# Designing a minibinder against a Muribaculaceae N-acetyltransferase

The starting design is an 86-residue helical minibinder that lies across the strands of its target, an N-acetyltransferase from Muribaculaceae.

Target sequence: MMVQKQVWHRRTRYLIVTQNAATVQLELYKEPQDPDGVTAFICCLWVNEEERKHGHAGRLLDRAEEIAAREGHKRVHLEWCSLDSPQWVLEWYLRRGYEEQEFGHNSSLLVKELNQIK

Starting design: SENDDEELTLAQFIYLLFQLFGNFNPEEGVKVFEKLLGRKVDEDEAEEIFSDIQKKIIEVFKSNPKGKVPISELIKVMEEVLKKFA

Here is the predicted structure of the unmutated complex.
């Protein structure tokens, strides 16, 4: 699994790649983004159709969540879009500890509290 | 040991980009794009150009069932993005 870090003046982006089979992007903002206060955002999750059964999506999310936690973020957000993604994907996020923070007509902003070890 | 049209996976291509930019930073991105475009480029535009290149490269890999793309095709895609900013 390869991680490429890109440091920009308002955000840091991590591109996380499992060779050619899957990718996800993590964005860490220096300032909370209005109106929802997002500071860590996971986006662009994609798994090659032929590789879906190999757990790539879960490993990518775990890695992105791990990076966000190590960089001091207490929570991470992602968006689920009903126009682009089937219901079972939303259910999969919920089983991984995500909760709905905002509900729109065609999308939901999901949040997961990162932690959690004292 | 092979010709210029060697095929790369997404990870191999990202590794080559990382080699070219090191730990990518806005100052190096600005200089590269100013040279390529022949004009001033600020850090926000450099971020936009790089992000568009990354997006288009990933889209090429998404559309390729073999998961490997010739270097010449990847270069062509980057050149097409740069033309939009010329």
């Amino acid at each position: 699994m390869m991680v490429q870090k890109q440091v920009w003046h308002r955000r840091t982006r991590y591109l996380i790649v499992t060779q050619n089979a899957a990718t996800v992007q993590l964005e860490l903002y220096k300032e909370p983004q209005d109106p929802d206060g997002v500071t860590a955002f996971i986006c662009c999750l994609w798994v090659n159709e032929e590789e879906r059964k190999h757990g790539h999506a879960g490993r990518l999310l775990d890695r992105a969540e791990e990076i966000a936690a190590r960089e001091g973020h207490k929570r991470v957000h992602l968006e689920w879009c009903s126009l682009d993604s089937p219901q079972w994907v939303l259910e999969w996020y919920l089983r991984r500890g995500y909760e709905e923070q905002e509900f729109g007509h065609n999308s939901s902003l999901l949040v997961k509290e990162l932690n959690q070890i004292k | 040991s092979e010709n210029d049209d060697e095929e790369l996976t997404l990870a191999q291509f990202i590794y080559l980009l990382f080699q070219l930019f090191g730990n990518f930073n806005p100052e190096e991105g600005v200089k590269v794009f100013e040279k390529l475009l022949g004009r001033k480029v600020d850090e926000d535009e450099a971020e936009e150009i790089f992000s568009d290149i990354q997006k288009k490269i990933i889209e090429v890999f998404k559309s390729n069932p073999k998961g490997k793309v010739p270097i010449s095709e990847l270069i062509k895609v980057m050149e097409e993005v740069l033309k939009k900013f010329a």

In the binder's first helix, Leu10, Ile14 and Tyr15 cover a largely nonpolar patch that includes target Met2, Leu15 and Val17. Pro26 in the second helix and Phe50 in the third rest against target Trp8, while binder Glu47 forms a salt bridge with target Arg11.

All structures and effects on binding here are computed, not measured. Each mutant is made from, and compared with, the best design so far, and only improvements carry forward.

1. What happens with leucine in place of both Phe24, in a binder loop, and Phe61, in the third helix? Prediction: The pair is computed to be unfavorable. The two rings only graze the target beforehand, and the mutant cannot be placed reliably, so contacts do not explain the result.

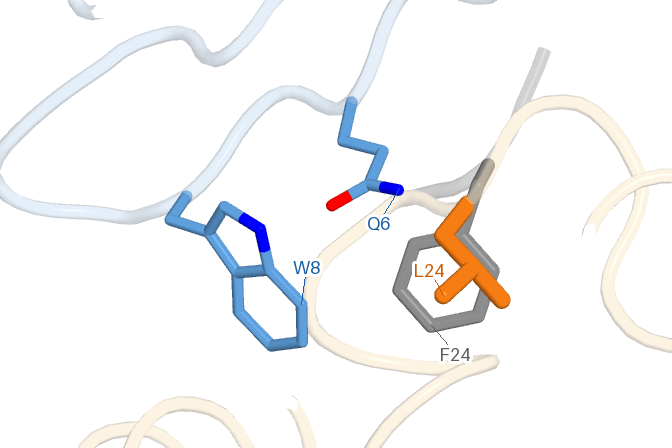
Leucine (orange) in place of Phe24 (gray), with target Gln6 and Trp8 (blue). Each close-up shows one of several predicted models, with close polar atoms joined by dashes; only those that persist from model to model count as bonds in the text.

2. What about alanine in place of Tyr15, isoleucine in place of Phe18 and glycine in place of Pro26? Prediction: Modelled binding is far stronger, and all three carry forward. In the first helix, Ala15 still touches target Met2, and Ile18 settles against target Gln4. Position 26 gives up target Trp8, but Gly26 and Phe24 both gain backbone hydrogen bonds with target Val7. Removing proline, which lacks a backbone NH, may permit this pairing, though no substitution is tested alone.

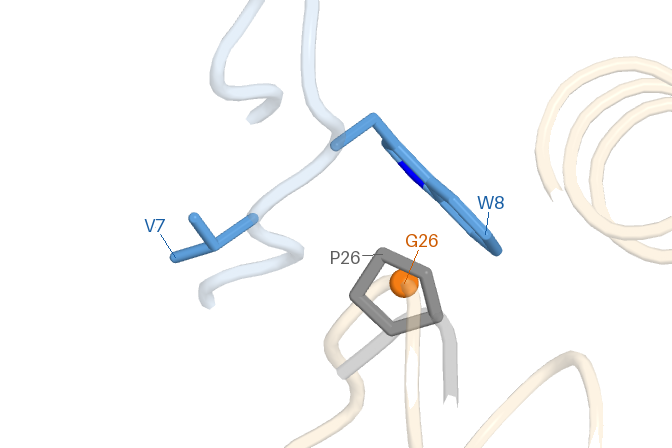
Glycine in place of Pro26, with target Val7 and Trp8.

3. How does the binder fare with histidine in place of Ile14 and aspartate in place of Ser51? Prediction: The pair is expected to enhance affinity and is kept. His14 hydrogen-bonds to target Thr23 while staying against target Leu15. In the third helix, Asp51 turns a hydrogen bond with target Arg13 into salt bridges with target Arg11 and Arg13. Either polar match could account for the gain.

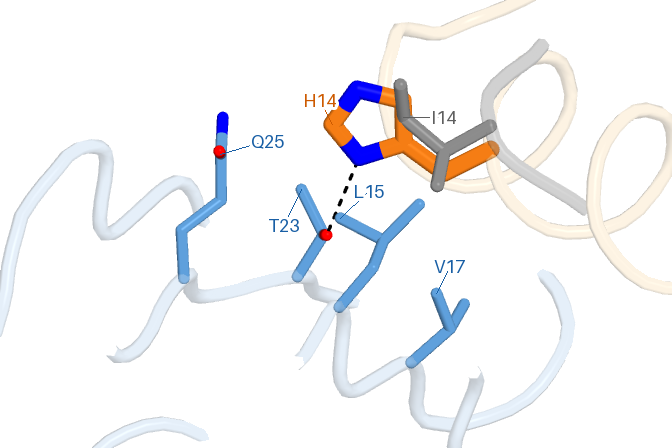
Histidine in place of Ile14, old binder overlaid on the new pose, with target Leu15, Val17, Thr23 and Gln25.

4. What comes of alanine in place of Leu10, leucine in place of Ala11 and tyrosine in place of Phe50? Prediction: This mutant is far inferior by the score. Position 10 loses target Thr23 and Trp46, and position 11 leaves the target stretch from Asn20 to Thr23, perhaps because leucine is too bulky there. Tyr50 adds hydrogen bonds to target Gln4 and Gln6, apparently without compensating.

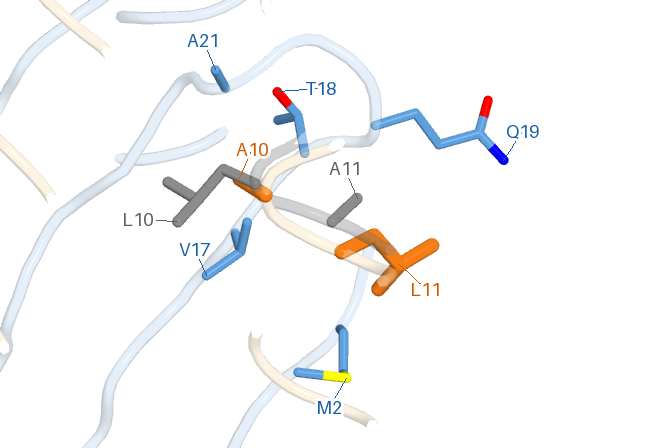
Leucine in place of Ala11 and alanine in place of Leu10, old binder overlaid, with target Met2, Gln19 and Ala21.

5. What about isoleucine in place of Phe24 and threonine in place of Phe50? Prediction: Computed binding is weaker. Ile24 keeps its backbone bonds but loses target Gln4 and Trp8, and Thr50 no longer reaches target Gln6. Broad rings probably cover this surface better.

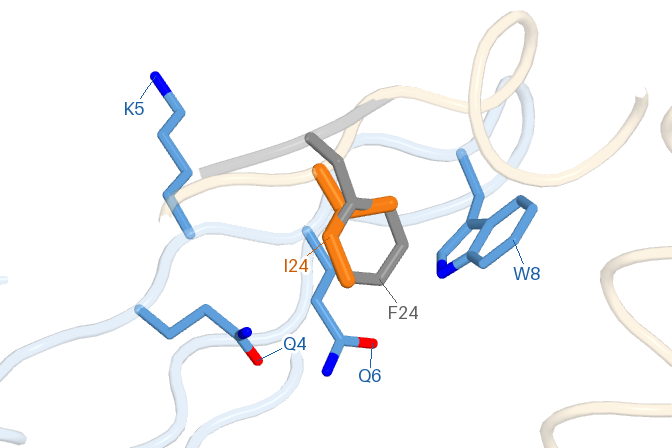
Isoleucine in place of Phe24, with target Gln4, Lys5, Gln6 and Trp8.

6. What follows from leucine in place of His14, glutamate in place of Ala15 and valine in place of Phe24? Prediction: Together they are expected to reduce affinity. Leu14 cannot make histidine's hydrogen bond to target Thr23, and the smaller Val24 loses target Gln4. These losses may outweigh the closer contact of Glu15 with target Met2.

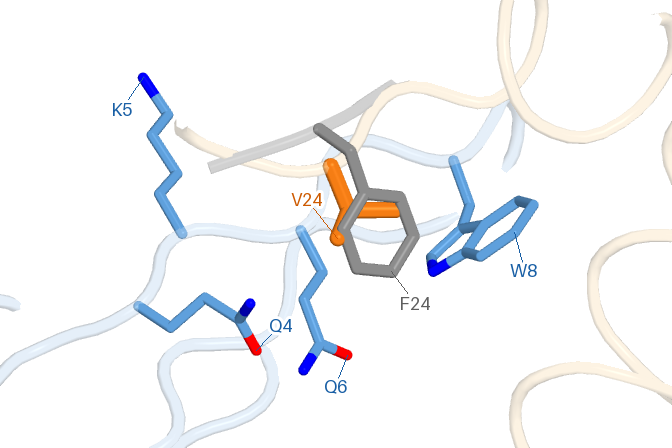
Valine in place of Phe24, with target Gln4, Lys5, Gln6 and Trp8.

7. How about methionine in place of Ile18 and, in the third helix, histidine in place of Gln54? Prediction: The mutant is inferior by the score. Met18 extends its reach to target Val3, Ile16 and Val17, and His54 preserves a hydrogen bond with target Gln25, so the contacts give no clear reason.

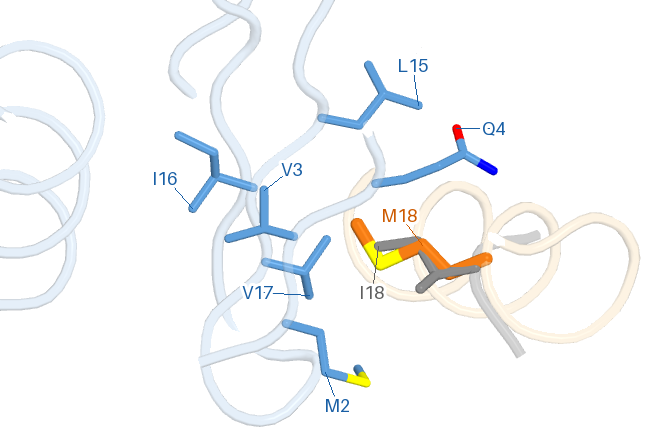
Methionine in place of Ile18, with target Met2 to Gln4 and Leu15 to Val17.

8. What happens with glycine in place of Ala11 and tyrosine in place of Asp44? Prediction: The pair is computed to be unfavorable. Without a methyl group, Gly11 loses the close fit against target Asn20 to Thr23 and may loosen the first helix. In the third, Tyr44 hydrogen-bonds to target His9 but forfeits a salt bridge with target Arg10.

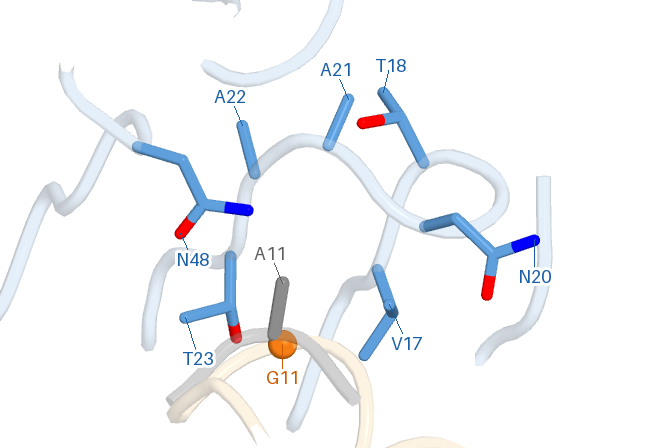
Glycine in place of Ala11, with target Val17 and Asn20 to Thr23.

9. What comes of lysine in place of Thr9, just before the first helix, and glutamate in place of Gln54? Prediction: The pair is computed to be favorable and joins the best design so far. Lys9 trades a hydrogen bond with target Asn48 for a salt bridge with target Glu50, while Glu54 still bonds to target Gln25. Either new charge could be responsible.

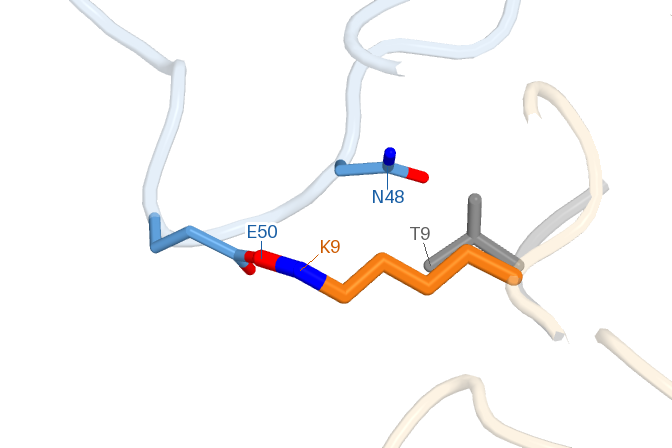
Lysine in place of Thr9, with target Asn48 and Glu50.

10. What about aspartate in place of Asn23 and isoleucine in place of Phe24, neighbors in one loop? Prediction: Modelled binding is weaker. Asp23 holds target Lys5 as asparagine does, whereas Ile24 loses target Trp8, which again suggests that the ring matters.

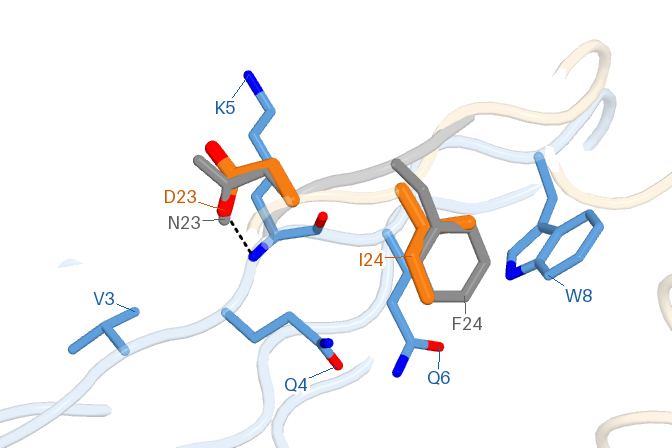
Isoleucine in place of Phe24 and aspartate in place of Asn23, with target Lys5, Gln6 and Trp8.

11. What follows from methionine in place of Leu17, in the first helix, and arginine in place of Lys68, in a loop? Prediction: Both are expected to be tolerated, with about the same score, and neither is kept. Position 17 only brushes target Gln4 either way. Arg68 gains a salt bridge with target Glu50, perhaps redundant because binder Lys9 already pairs with it.

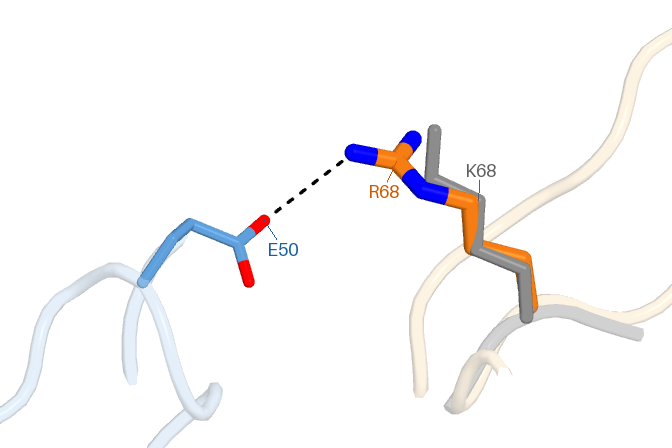
Arginine in place of Lys68, with target Glu50.

12. How does the binder fare with threonine in place of Lys9 and isoleucine in place of Phe24? Prediction: Affinity is expected to fall sharply. Neutral Thr9 gives up the salt bridge with target Glu50, and Ile24 falls short of target Trp8. This mutant cannot separate the two losses.

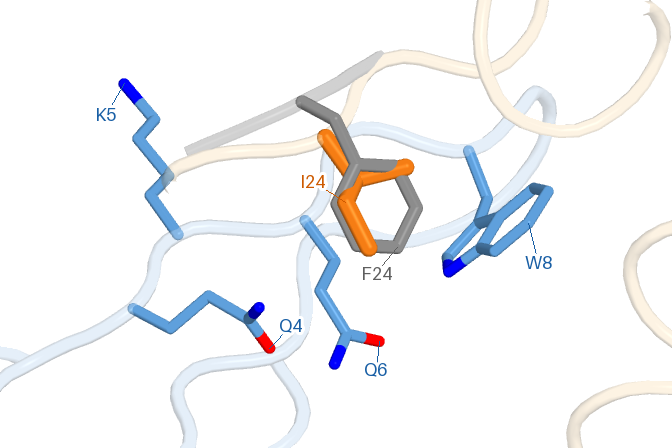
Isoleucine in place of Phe24, with target Gln4, Lys5, Gln6 and Trp8.

13. How about alanine in place of Gly22, in a loop, and valine in place of Ile58, in the third helix? Prediction: The pair is computed to be highly unfavorable. Ala22 loses a backbone hydrogen bond to target Gln4, possibly because the loop needs glycine's flexibility. The shorter Val58 lets go of target Cys44, and binder Phe61 comes off target Trp46.

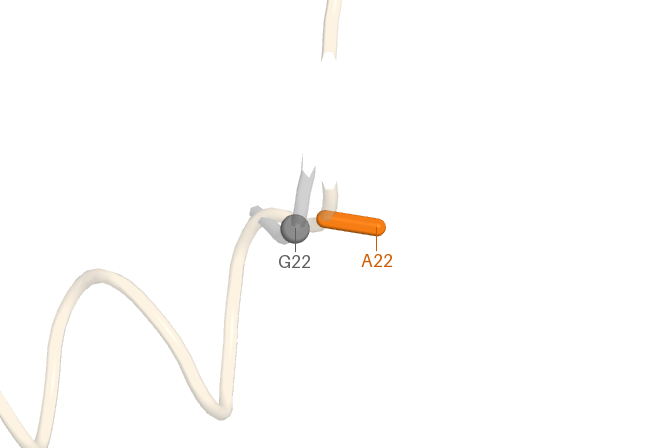
Alanine in place of Gly22, with no target residue near enough to draw.

14. What happens with glutamine in place of Lys9 and tyrosine in place of His14? Prediction: Computed binding is weaker. Gln9 hydrogen-bonds to target Asn48 and Glu50 but forms no salt bridge. The longer Tyr14 bonds to target Gln25 instead of Thr23, and binder Ile58 loses target Cys44, suggesting a disturbed fit.

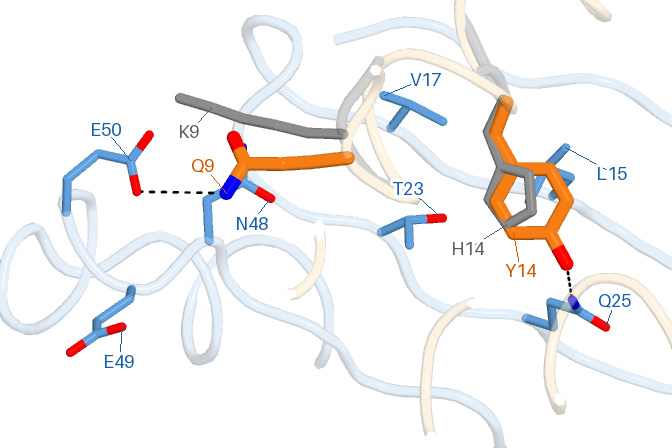
Tyrosine in place of His14 and glutamine in place of Lys9, with target Thr23, Gln25, Asn48 and Glu50.

15. What about threonine in place of Lys9, aspartate in place of Gln12 and asparagine in place of Glu54? Prediction: The trio is expected to reduce affinity. Asn54 retains the bond to target Gln25, but Thr9 cannot pair with target Glu50, and the shorter Asp12 in the first helix hardly reaches target Asn20. Any of the three could contribute.

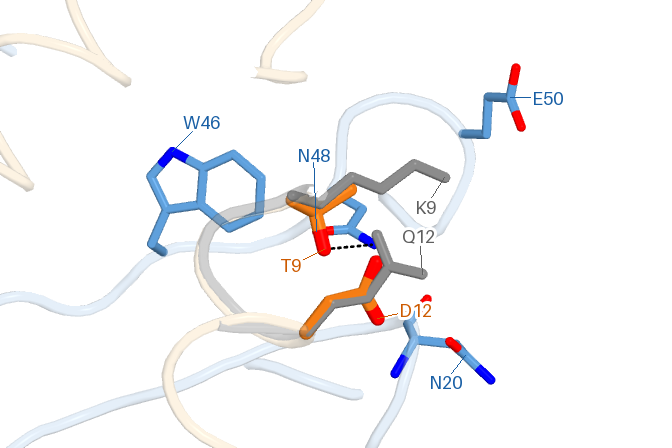
Threonine in place of Lys9 and aspartate in place of Gln12, with target Asn20, Asn48 and Glu50.

16. What comes of methionine in place of Phe24 and leucine in place of Phe61? Prediction: The mutant is far inferior by the score. Met24 keeps target Gln6 and Trp8 but loses Gln4. Leu61 misses target Trp46, and binder Ile58 slips off target Cys44, so the ring at 61 may help seat the third helix.

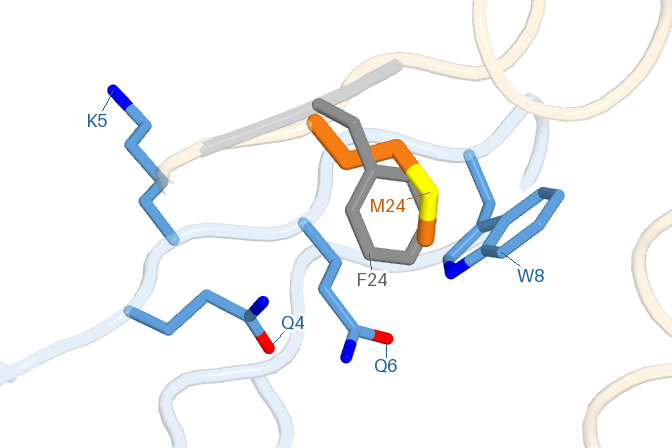
Methionine in place of Phe24, with target Gln4, Lys5, Gln6 and Trp8.

17. What follows from arginine in place of Asp44 and leucine in place of Ala46, both in the third helix? Prediction: Modelled binding is much weaker. Leu46 gains packing against target Trp8, but Arg44 loses the hydrogen bond to target His9 and the salt bridge with target Arg10, which probably now repels it.

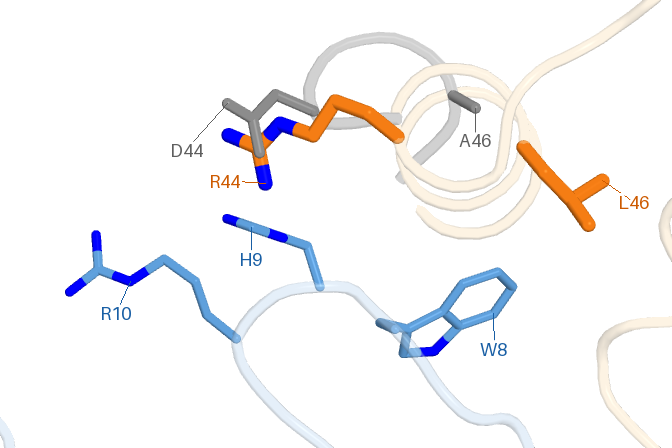
Arginine in place of Asp44 and leucine in place of Ala46, with target Trp8, His9 and Arg10.

18. How about arginine in place of Glu47, glutamine in place of Phe50 and tyrosine in place of Lys62, along the same helix? Prediction: The set is computed to be severely damaging. No reliable bound arrangement emerges, so the new contacts are unknown. Removing the salt-bridge partners of target Arg11 and Asp84, plus a ring beside target Trp8, is a plausible cause.

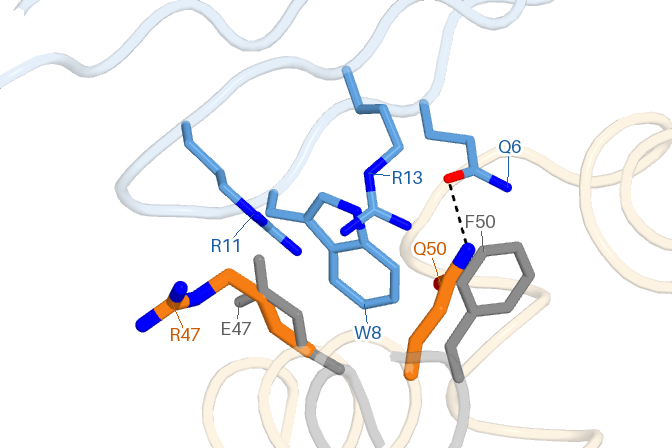
Glutamine in place of Phe50 and arginine in place of Glu47, with target Gln6, Trp8, Arg11 and Arg13.

19. What happens with threonine in place of each of the loop residues Lys9, Asn25 and Asp42? Prediction: Computed binding is about unchanged, and the best design so far stands. As before, position 25 skims target Val7 and position 42 has no lasting contact. Thr9 loses the salt bridge with target Glu50, suggesting that it is dispensable here.

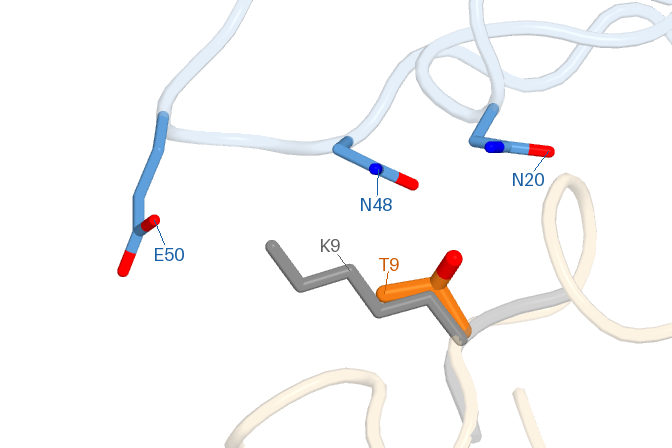
Threonine in place of Lys9, with target Asn20, Asn48 and Glu50.

The overall best is mutant 9, which has a confidently modelled interface and is predicted to bind far more strongly than the start. Its accumulated new residues are Lys9, His14, Ala15, Ile18, Gly26, Asp51 and Glu54.

Final design: SENDDEELKLAQFHALLIQLFGNFNGEEGVKVFEKLLGRKVDEDEAEEIFDDIEKKIIEVFKSNPKGKVPISELIKVMEEVLKKFA

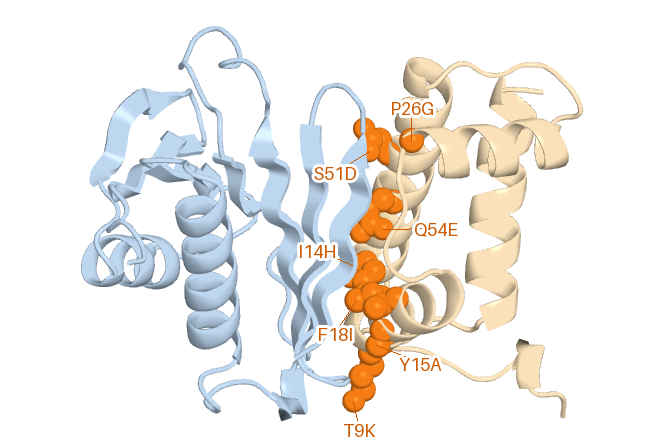
The final complex, with the target pale blue, the binder pale orange and side chains that differ from the start as orange spheres.

For this target, the predictions favor a binder whose backbone at positions 22 to 26 hydrogen-bonds along the target strand from Gln4 to Val7, with glycine at 22 and 26 and phenylalanine at 24. On the third helix, they favor acids at 44, 47 and 51 facing target Arg10, Arg11 and Arg13. Large nonpolar residues complete that face, with Phe50 against target Trp8, Ile58 against target Cys44 and Phe61 against target Trp46. On the first helix, the favored set is Leu10, a small Ala11, His14 bonded to target Thr23, and Ile18 on the nonpolar patch. Lysine at 9 appears optional.

The predictions argue against positive charges facing the target's arginines, and against replacing the binder's rings at 24, 50 and 61. Every mutant combines substitutions, so these preferences are inferred from patterns and remain uncertain for any single position.